We start with an antibody Fv that sits against a helical, highly charged face of the universal stress protein MJ0531 from Parachlamydia acanthamoebae.

Here is the target: MIKKILVAYDGEQSHSAFLFGLDMAKKFDAEIEILSIVRILEPPEDVETRDNLEKGKDHYEKFFKLLRHEARSHGLRIKTEIALGHPAEQIIHWAEKKKVDVIILGPQTKNTLGQWLLGSIPDRVVHHAPCTVIVVKPDHHKS

And here is the starting design: VH: EVQLQQSGPELVKPGASVKVSCKASGYTFTNNDVYWVKQNHGESLEWIAYIFEPVDRAFYNQKFQGKATVTLDKSSSTAFMHLNSLTSEDSAVYYCARQSSSSHFWGQGTLVTVSA VL: QAVVTQESALTTSPGETVTLTCRSSTGAFADDYSVNWVQEKPDHLFSGLIGVKNKRYPGVPARFSGSLTGDKAVLTITGAQTEDEAIYFCALDLDFVFVFGGGTKLTVL

This is the structural model for those sequences.
Amino acid sequence: MIKKILVAYDGEQSHSAFLFGLDMAKKFDAEIEILSIVRILEPPEDVETRDNLEKGKDHYEKFFKLLRHEARSHGLRIKTEIALGHPAEQIIHWAEKKKVDVIILGPQTKNTLGQWLLGSIPDRVVHHAPCTVIVVKPDHHKS
Amino acid sequence: EVQLQQSGPELVKPGASVKVSCKASGYTFTNNDVYWVKQNHGESLEWIAYIFEPVDRAFYNQKFQGKATVTLDKSSSTAFMHLNSLTSEDSAVYYCARQSSSSHFWGQGTLVTVSA
Amino acid sequence: QAVVTQESALTTSPGETVTLTCRSSTGAFADDYSVNWVQEKPDHLFSGLIGVKNKRYPGVPARFSGSLTGDKAVLTITGAQTEDEAIYFCALDLDFVFVFGGGTKLTVL
């Protein structure tokens, strides 16, 4: 049933979502793809705009090295993708395009009591996704 | 244009040590990861080590464990490789390389000759 | 331990299409995240050609392309030019770890 998993990864705060997705992929013998989004501003094309896009790609490519290294230690291969655009829209688009069974992401917001709450991007994905969405809270703290 | 400039050739006796430098210059500083390669007889390539700058961690080829030590000086954008206890088998050209999503540049190489 | 093998030498002519192949003893080229291609020109001038996902680095001529077929990585030069005479290395690229092939010497006559 579960054969394709998409993990939305935006750095350290979504690392728990990655680990959850990796464990799920192993248990279901499912494909797993990691998606990161570089947000697009609407400036004229110039050298500075190209540099900002390349910096965003380099940022996620560095983390992708770590994610691939960790996946290999669990005997798994992952696919990684960088998309340009609005995060929620890109997550939903890639889920439709790849016909994924599950989207996994982090909550991205805490309240004043330190409890994780649903941020605007995860909230929009939950409401509009074409499939099951799992929001993984970080810091369920194991030692 | 990004350039990797390595230190000059070294001629040393067996048992000596050398320190090879690799300085990045040019207009891109978003990725400071560096890796090192040995070229034997101008032909085969062997990977030596990789510096993953974000957490200041080095990964070594088992063959070079104890032989090579790599470091990065971020303030000068210069990477270093120290080779110890040199033998004639260490005579080679050594390269540094730097890779990102948009580039993959190599230094000009440093000839190390170990001769009695 | 992985071993990466390549043709030792190939000869082609200007304008012809040539393919260079690369195999890993472990089959680690099962996806395009594990392949890297590097060119050595005659004066020990190394440069990267093809990286992750078989993507050509900016500034690399469009005649160079990479692909995977089964357990084999392939570098294709469509319309070889005399300046393409070089040694071509492939590598098993595990992000922090590289295993290089022996290199293919391409002659363009």
């Amino acid at each position: 049933m579960i054969k394709k998993i998409l993990v939305a990864y935006d750095g350290e705060q979504s690392h728990s979502a990655f680990l959850f997705g990796l464990d799920m992929a192993k248990k279901f013998d499912a494909e797993i793809e990691i998606l990161s989004i570089v947000r697009i501003l609407e400036p004229p094309e110039d050298v500075e705009t190209r540099d900002n896009l390349e910096k965003g790609k380099d940022h996620y490519e560095k983390f992708f090295k770590l994610l691939r290294h960790e996946a290999r230690s669990h005997g798994l291969r992952i696919k990684t993708e960088i998309a340009l655009g609005h995060p929620a829209e890109q997550i939903i688009h890639w889920a439709e395009k790849k016909k994924v069974d599950v989207i996994i992401l982090g909550p991205q917001t805490k309240n004043t009591l330190g409890q994780w709450l649903l941020g605007s991007i995860p909230d929009r994905v939950v409401h509009h996704a074409p499939c099951t969405v799992i929001v993984v809270k970080p810091d369920h703290h194991k030692s | 244009e990004v350039q990797l400039q390595q230190s000059g050739p070294e001629l040393v006796k067996p048992g000596a040590s050398v320190k090879v430098s690799c300085k990045a210059s040019g207009y891109t500083f978003t990725n400071n990861d560096v890796y090192w390669v040995k070229q034997n007889h101008g032909e085969s390539l062997e990977w030596i080590a990789y510096i993953f700058e974000p957490v200041d961690r080095a990964f070594y080829n088992q063959k070079f464990q104890g032989k090579a030590t790599v470091t990065l000086d971020k303030s000068s954008s210069t990477a270093f490789m120290h080779l110890n206890s040199l033998t004639s088998e260490d005579s080679a050209v050594y390269y540094c390389a730097r890779q990102s999503s948009s580039s993959h540049f190599w230094g000009q190489g440093t000839l190390v000759t170990v001769s009695a | 331990q992985a071993v990466v093998t390549q043709e030792s030498a190939l000869t082609t002519s200007p304008g012809e299409t040539v393919t260079l192949t690369c195999r890993s003893s472990t089959g680690a080229f099962a996806d395009d995240y594990s392949v890297n291609w590097v060119q050595e020109k005659p004066d020990h001038l190394f440069s990267g050609l093809i990286g992750v996902k078989n993507k050509r680095y900016p500034g690399v001529p469009a005649r160079f392309s990479g692909s995977l077929t089964g357990d084999k990585a392939v570098l294709t030069i469509t319309g070889a030019q005399t300046e393409d005479e070089a040694i071509y290395f492939c590598a098993l690229d595990l992000d922090f770890v590289f295993v290089f092939g022996g290199g293919t010497k391409l002659t363009v006559l």

Every structure and outcome here comes from comparing computed models of the interface, with nothing measured. Numbering runs sequentially along each chain, without an antibody scheme, and binder residues are marked heavy or light.

Heavy Thr30 and Ser101 hydrogen-bond to target Asp58, and heavy Glu53 pairs with target Lys62. Heavy Phe52 rests on target Leu66, and heavy Phe59 on target His69. Light Phe96 lies across target Lys65, Leu66 and His69, while light Asp95 forms salt bridges with target Arg68 and Arg72. This design is our template until a mutant outranks it.

We begin with heavy serine 100 to leucine, light tyrosine 33 to phenylalanine and light aspartate 93 to tyrosine. The mutant ranks worse. In the template, heavy Ser100 only grazes target Asp58, light Tyr33 brushes target Arg68, and light Asp93 has no stable partner. The mutant cannot be placed reliably, and such faint contacts do not explain why.

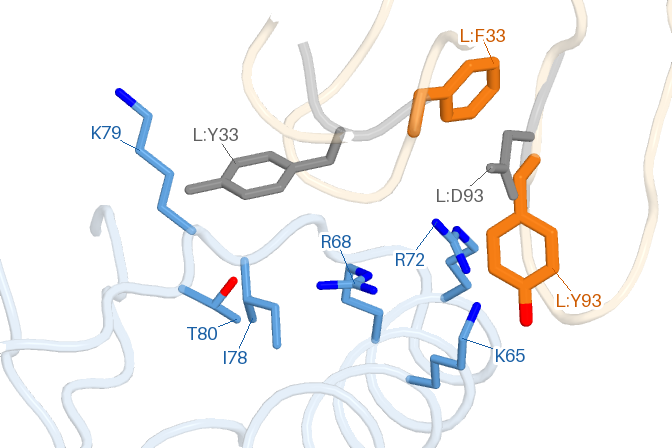
Light tyrosine 33 to phenylalanine and aspartate 93 to tyrosine are overlaid on the template pose, old side chains gray, new ones orange, and target residues including Lys65, Arg68 and Arg72 blue. Here and below, any dashes link polar atoms that lie close in one sampled model; only those that persist from model to model count as bonds in the text.

Next come light aspartate 31 to asparagine, tyrosine 33 to serine and phenylalanine 96 to histidine. The calculation strongly disfavors them and finds no dependable pose. Of the original residues, only light Phe96 makes substantial contact, so a likely cause is putting a smaller, polar ring against hydrophobic target Leu66.

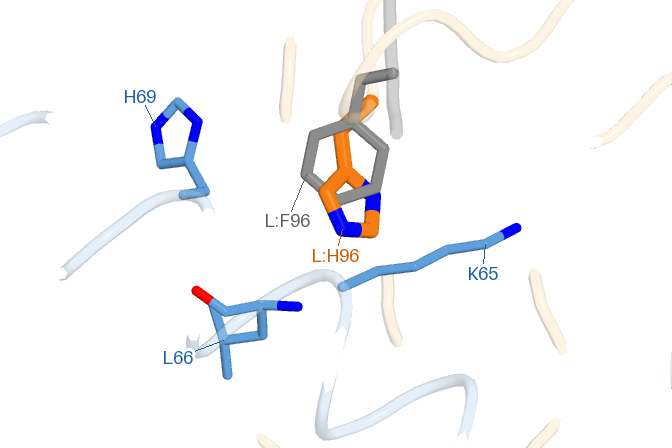
Light phenylalanine 96 to histidine appears beside target Lys65, Leu66 and His69.

Now take light serine 34 to aspartate, leucine 94 to phenylalanine and aspartate 95 to lysine. These are expected to hurt badly. The template holds target Arg72 through the backbone of light Leu94, and both Arg68 and Arg72 through light Asp95. Lysine would presumably repel those arginines, although the new pose is too uncertain to show it.

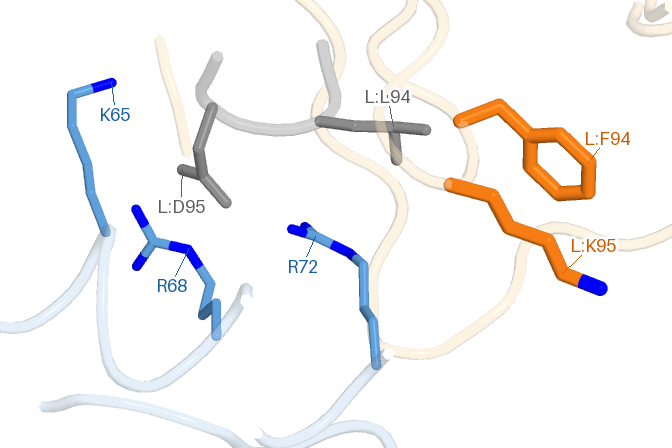
Light aspartate 95 to lysine and leucine 94 to phenylalanine are overlaid on the template pose near target Lys65, Arg68 and Arg72.

Heavy tyrosine 50 to aspartate, with heavy serine 100 to lysine, ranks worse. The original residues skim target Lys65 and Asp58, respectively, so both new charges look complementary on paper. Yet no convincing pose emerges, and the contacts leave the decline unexplained.

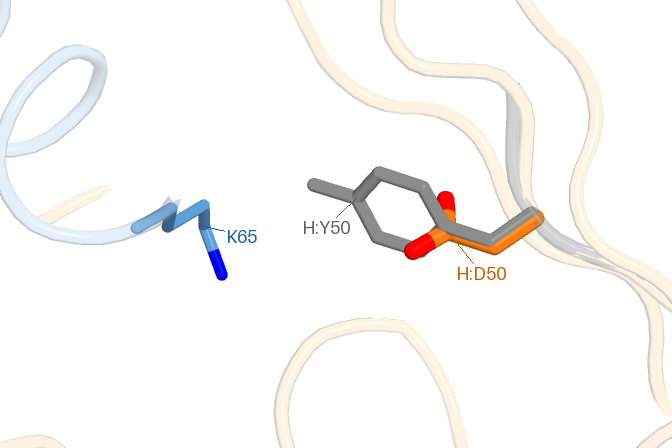
Heavy tyrosine 50 to aspartate is overlaid on the template pose near target Lys65.

What about heavy phenylalanine 59 to aspartate with light leucine 94 to phenylalanine? The pair ranks far worse, with no trustworthy placement. Removing the ring that lies on target His69 may be costly, or added bulk may disturb the backbone hydrogen bond to target Arg72.

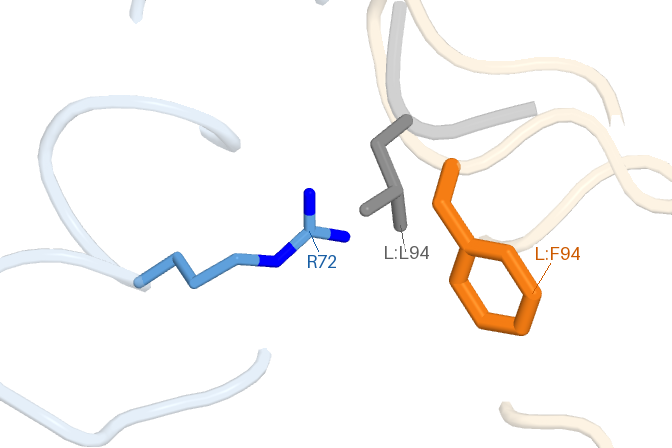
Light leucine 94 to phenylalanine is shown with target Arg72.

We turn to heavy valine 55 to histidine, light alanine 28 to proline and light aspartate 32 to histidine. The calculation favors this mutant, which becomes the template. None of the old residues has a steady contact. Now heavy His55 hydrogen-bonds to target Glu12 and light His32 leans on target Arg68, while light Pro28 stays clear. Either histidine could contribute by widening the interface.

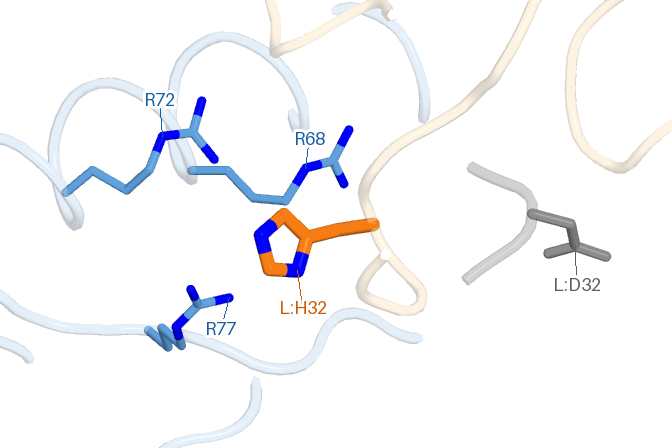
Light aspartate 32 to histidine appears near target Arg68, Arg72 and Arg77, with the old binder overlaid on the new pose.

Heavy proline 54 to glutamate comes with light leucine 94 to aspartate. Together they are expected to help, and both carry forward. The proline touches target Lys62 and Phe63, whereas the glutamate keeps Phe63 and hydrogen-bonds to target His59. Light Asp94 loses the backbone bond to target Arg72 and only grazes it, though its charge may suit that basic neighborhood.

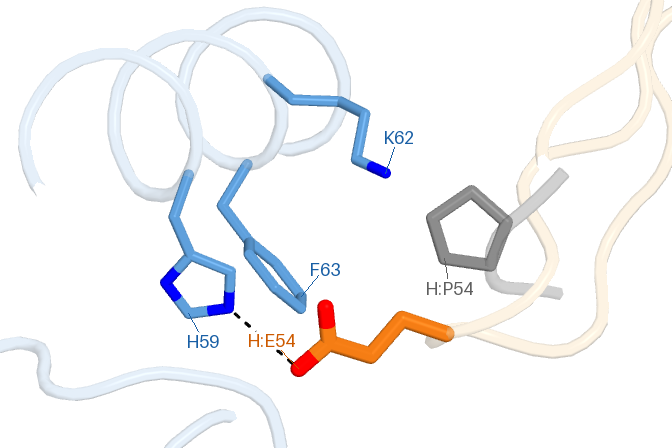
Heavy proline 54 to glutamate is drawn with target His59, Lys62 and Phe63.

Consider heavy phenylalanine 52 to methionine with light aspartate 94 to serine. This mutant is strongly disfavored. Heavy Phe52 spans target Lys62, Phe63 and Leu66, but methionine misses Phe63, as does heavy Glu54 now. The hydrogen bond to target Glu12 also goes. Since serine skims target Arg72 much as aspartate does, the missing ring seems the likelier cause.

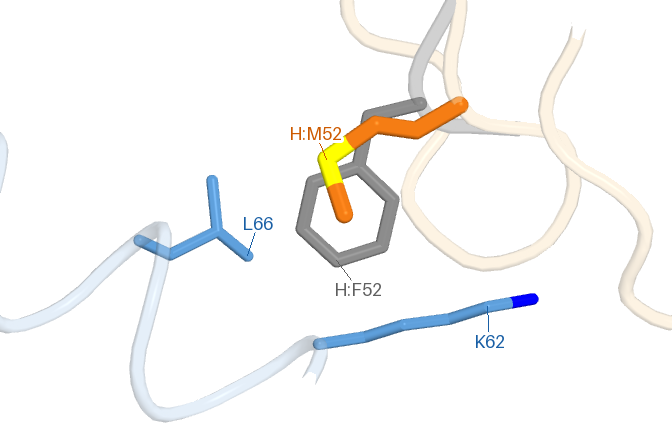
Heavy phenylalanine 52 to methionine appears near target Lys62 and Leu66, with the old binder overlaid on the new pose.

Next we have heavy histidine 55 back to valine, plus light serine 34 to aspartate. The result ranks better and becomes the template. Valine gives up the hydrogen bond but lies against target Glu12 and Phe63. Where serine has no partner, light Asp34 forms a salt bridge with target Lys65. Elsewhere, light Lys53 and Lys55 gain bridges to target Asp58 and Glu54, respectively. We saw this same aspartate in a strongly disfavored mutant, which suggests that its companions or its setting were the trouble there.

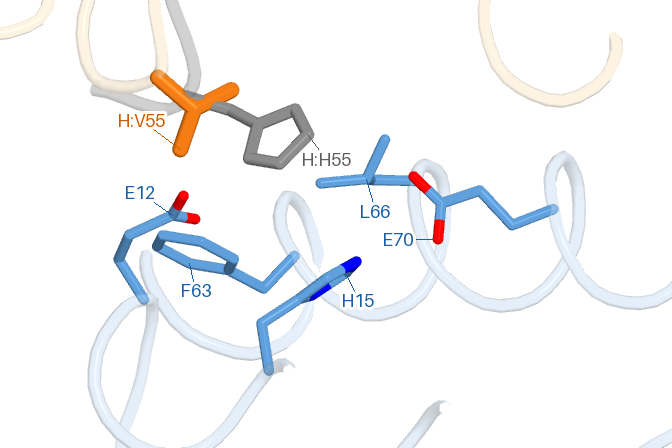
Heavy histidine 55 to valine is shown among target Glu12, His15, Phe63, Leu66 and Glu70.

With heavy phenylalanine 52 to leucine, heavy phenylalanine 59 to glutamine and light lysine 53 to histidine, the design ranks much worse. Leucine loses target Phe63. Glutamine hydrogen-bonds to target His69 but leaves Leu66. Histidine keeps none of the lysine's salt bridges to target Glu54, Asp58 and Glu61, and light Lys55 loses its bridges too. Any of these losses could matter.

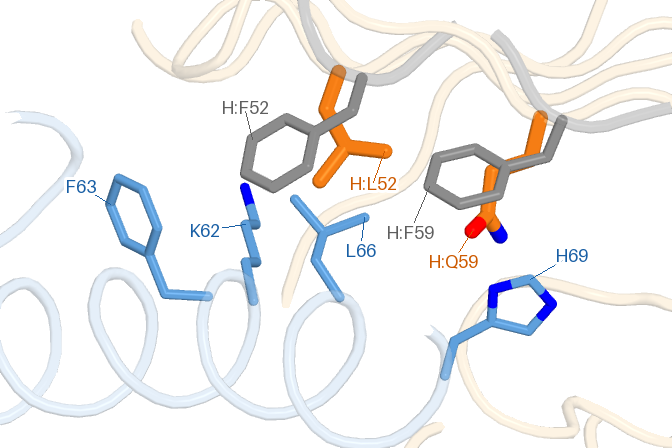
Heavy phenylalanine 52 to leucine and phenylalanine 59 to glutamine appear with target Lys62, Phe63, Leu66 and His69.

Now come heavy asparagine 32 to leucine and light tyrosine 57 to leucine. The ranking hardly moves, and we keep the template. Neither position steadily engages the target before or after, which probably explains the tolerance.

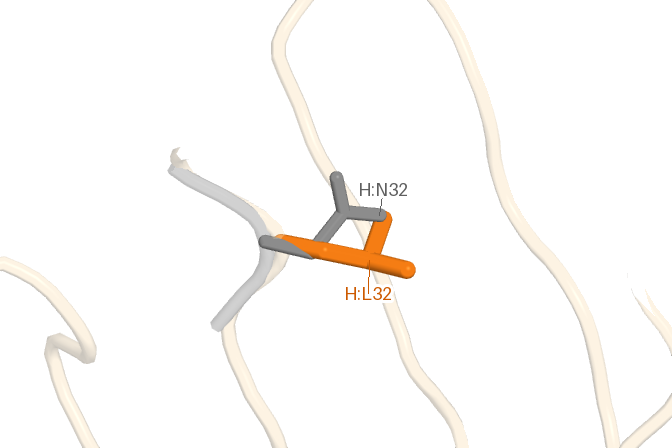
Heavy asparagine 32 to leucine is shown, with no target residue close enough to draw.

Heavy alanine 58 to serine, heavy serine 100 to asparagine and light alanine 30 to threonine are expected to make little difference, so the template stands. Old and new side chains alike lack lasting contacts, leaving the added polar groups without a target partner.

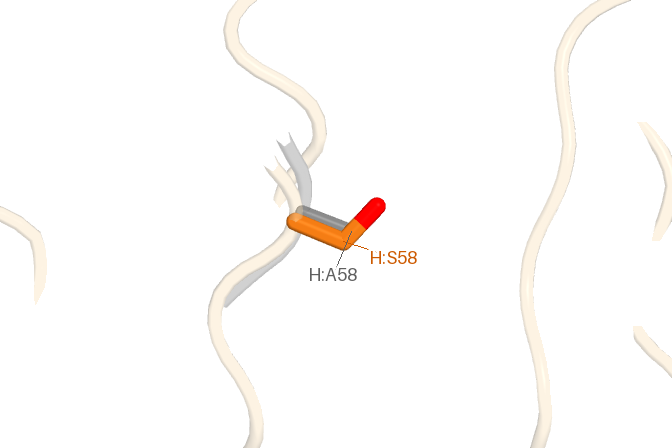
Heavy alanine 58 to serine appears with no target residue within drawing range.

How about heavy phenylalanine 52 to leucine with light histidine 32 to tryptophan? The calculation heavily disfavors them. Tryptophan keeps target Arg68 and adds Arg77, but leucine again misses target Phe63, and light Lys53 and Lys55 lose their bridges to target Asp58. Suspicion falls on the leucine, although we cannot clear the tryptophan.

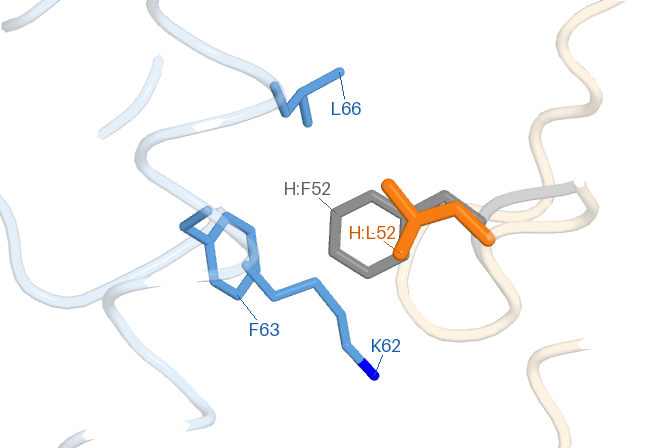
Heavy phenylalanine 52 to leucine is drawn with target Lys62, Phe63 and Leu66.

Take heavy phenylalanine 52 to histidine, light aspartate 95 to asparagine and light phenylalanine 96 to leucine. These mutations are expected to hurt greatly. Histidine also fails to reach target Phe63. Neutral asparagine gains a backbone hydrogen bond to target His69 but forfeits the salt bridges to Arg68 and Arg72. Leucine keeps target Lys65 and Leu66 while trading Lys62 for His69. Lost packing and lost charge pairing may both contribute.

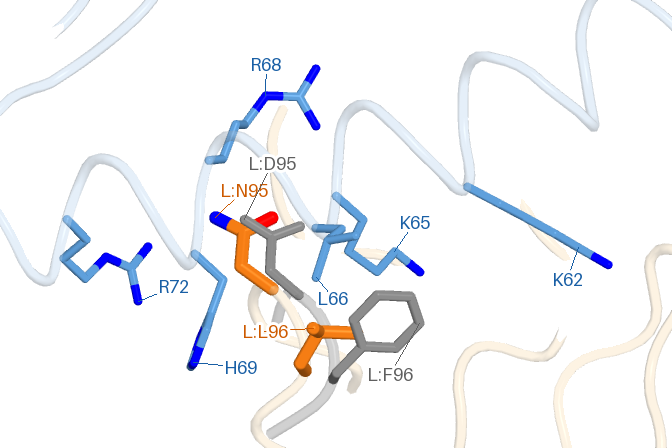
Light aspartate 95 to asparagine and phenylalanine 96 to leucine appear with target Lys62, Lys65, Leu66, Arg68, His69 and Arg72.

The best design, then, carries heavy Glu54 with light Pro28, His32, Asp34 and Asp94, none of them tested alone. It ranks far better than the start, and its interface is predicted with confidence.

Here is its sequence: VH: EVQLQQSGPELVKPGASVKVSCKASGYTFTNNDVYWVKQNHGESLEWIAYIFEEVDRAFYNQKFQGKATVTLDKSSSTAFMHLNSLTSEDSAVYYCARQSSSSHFWGQGTLVTVSA VL: QAVVTQESALTTSPGETVTLTCRSSTGPFADHYDVNWVQEKPDHLFSGLIGVKNKRYPGVPARFSGSLTGDKAVLTITGAQTEDEAIYFCALDDDFVFVFGGGTKLTVL

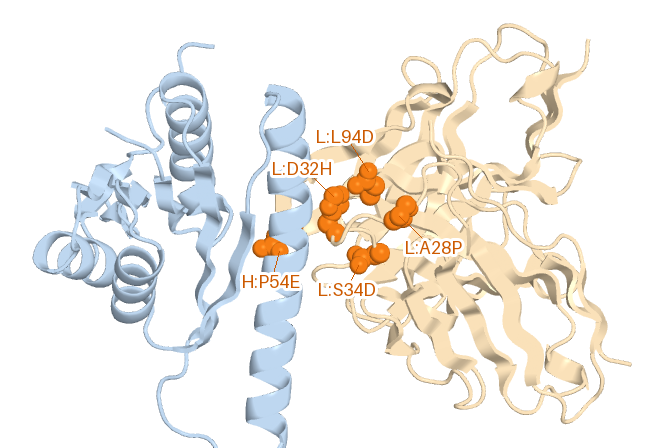
The whole final complex shows the target in pale blue, the binder in pale orange, and side chains that differ from the start as orange spheres.

So what does this target want? The predictions favor an aromatic center, with phenylalanines at heavy 52, heavy 59 and light 96 around target Leu66. Heavy Phe52 also reaches target Phe63, joined by heavy Glu54 and Val55.

Around that center, they favor matched charges. Light Asp34 and Asp93 meet target Lys65, light Asp94 and Asp95 meet target Arg72, and light Asp95 also holds Arg68. Heavy Asp33 pairs with target Lys62, heavy Arg57 with target Glu70, and light Lys53 and Lys55 with the acidic patch around target Glu54 and Asp58.

The calculation disfavors every combination tried that replaces a central phenylalanine, removes the acid at light 95 or the lysine at light 53, or puts phenylalanine at light 94, so those are the changes it suggests avoiding.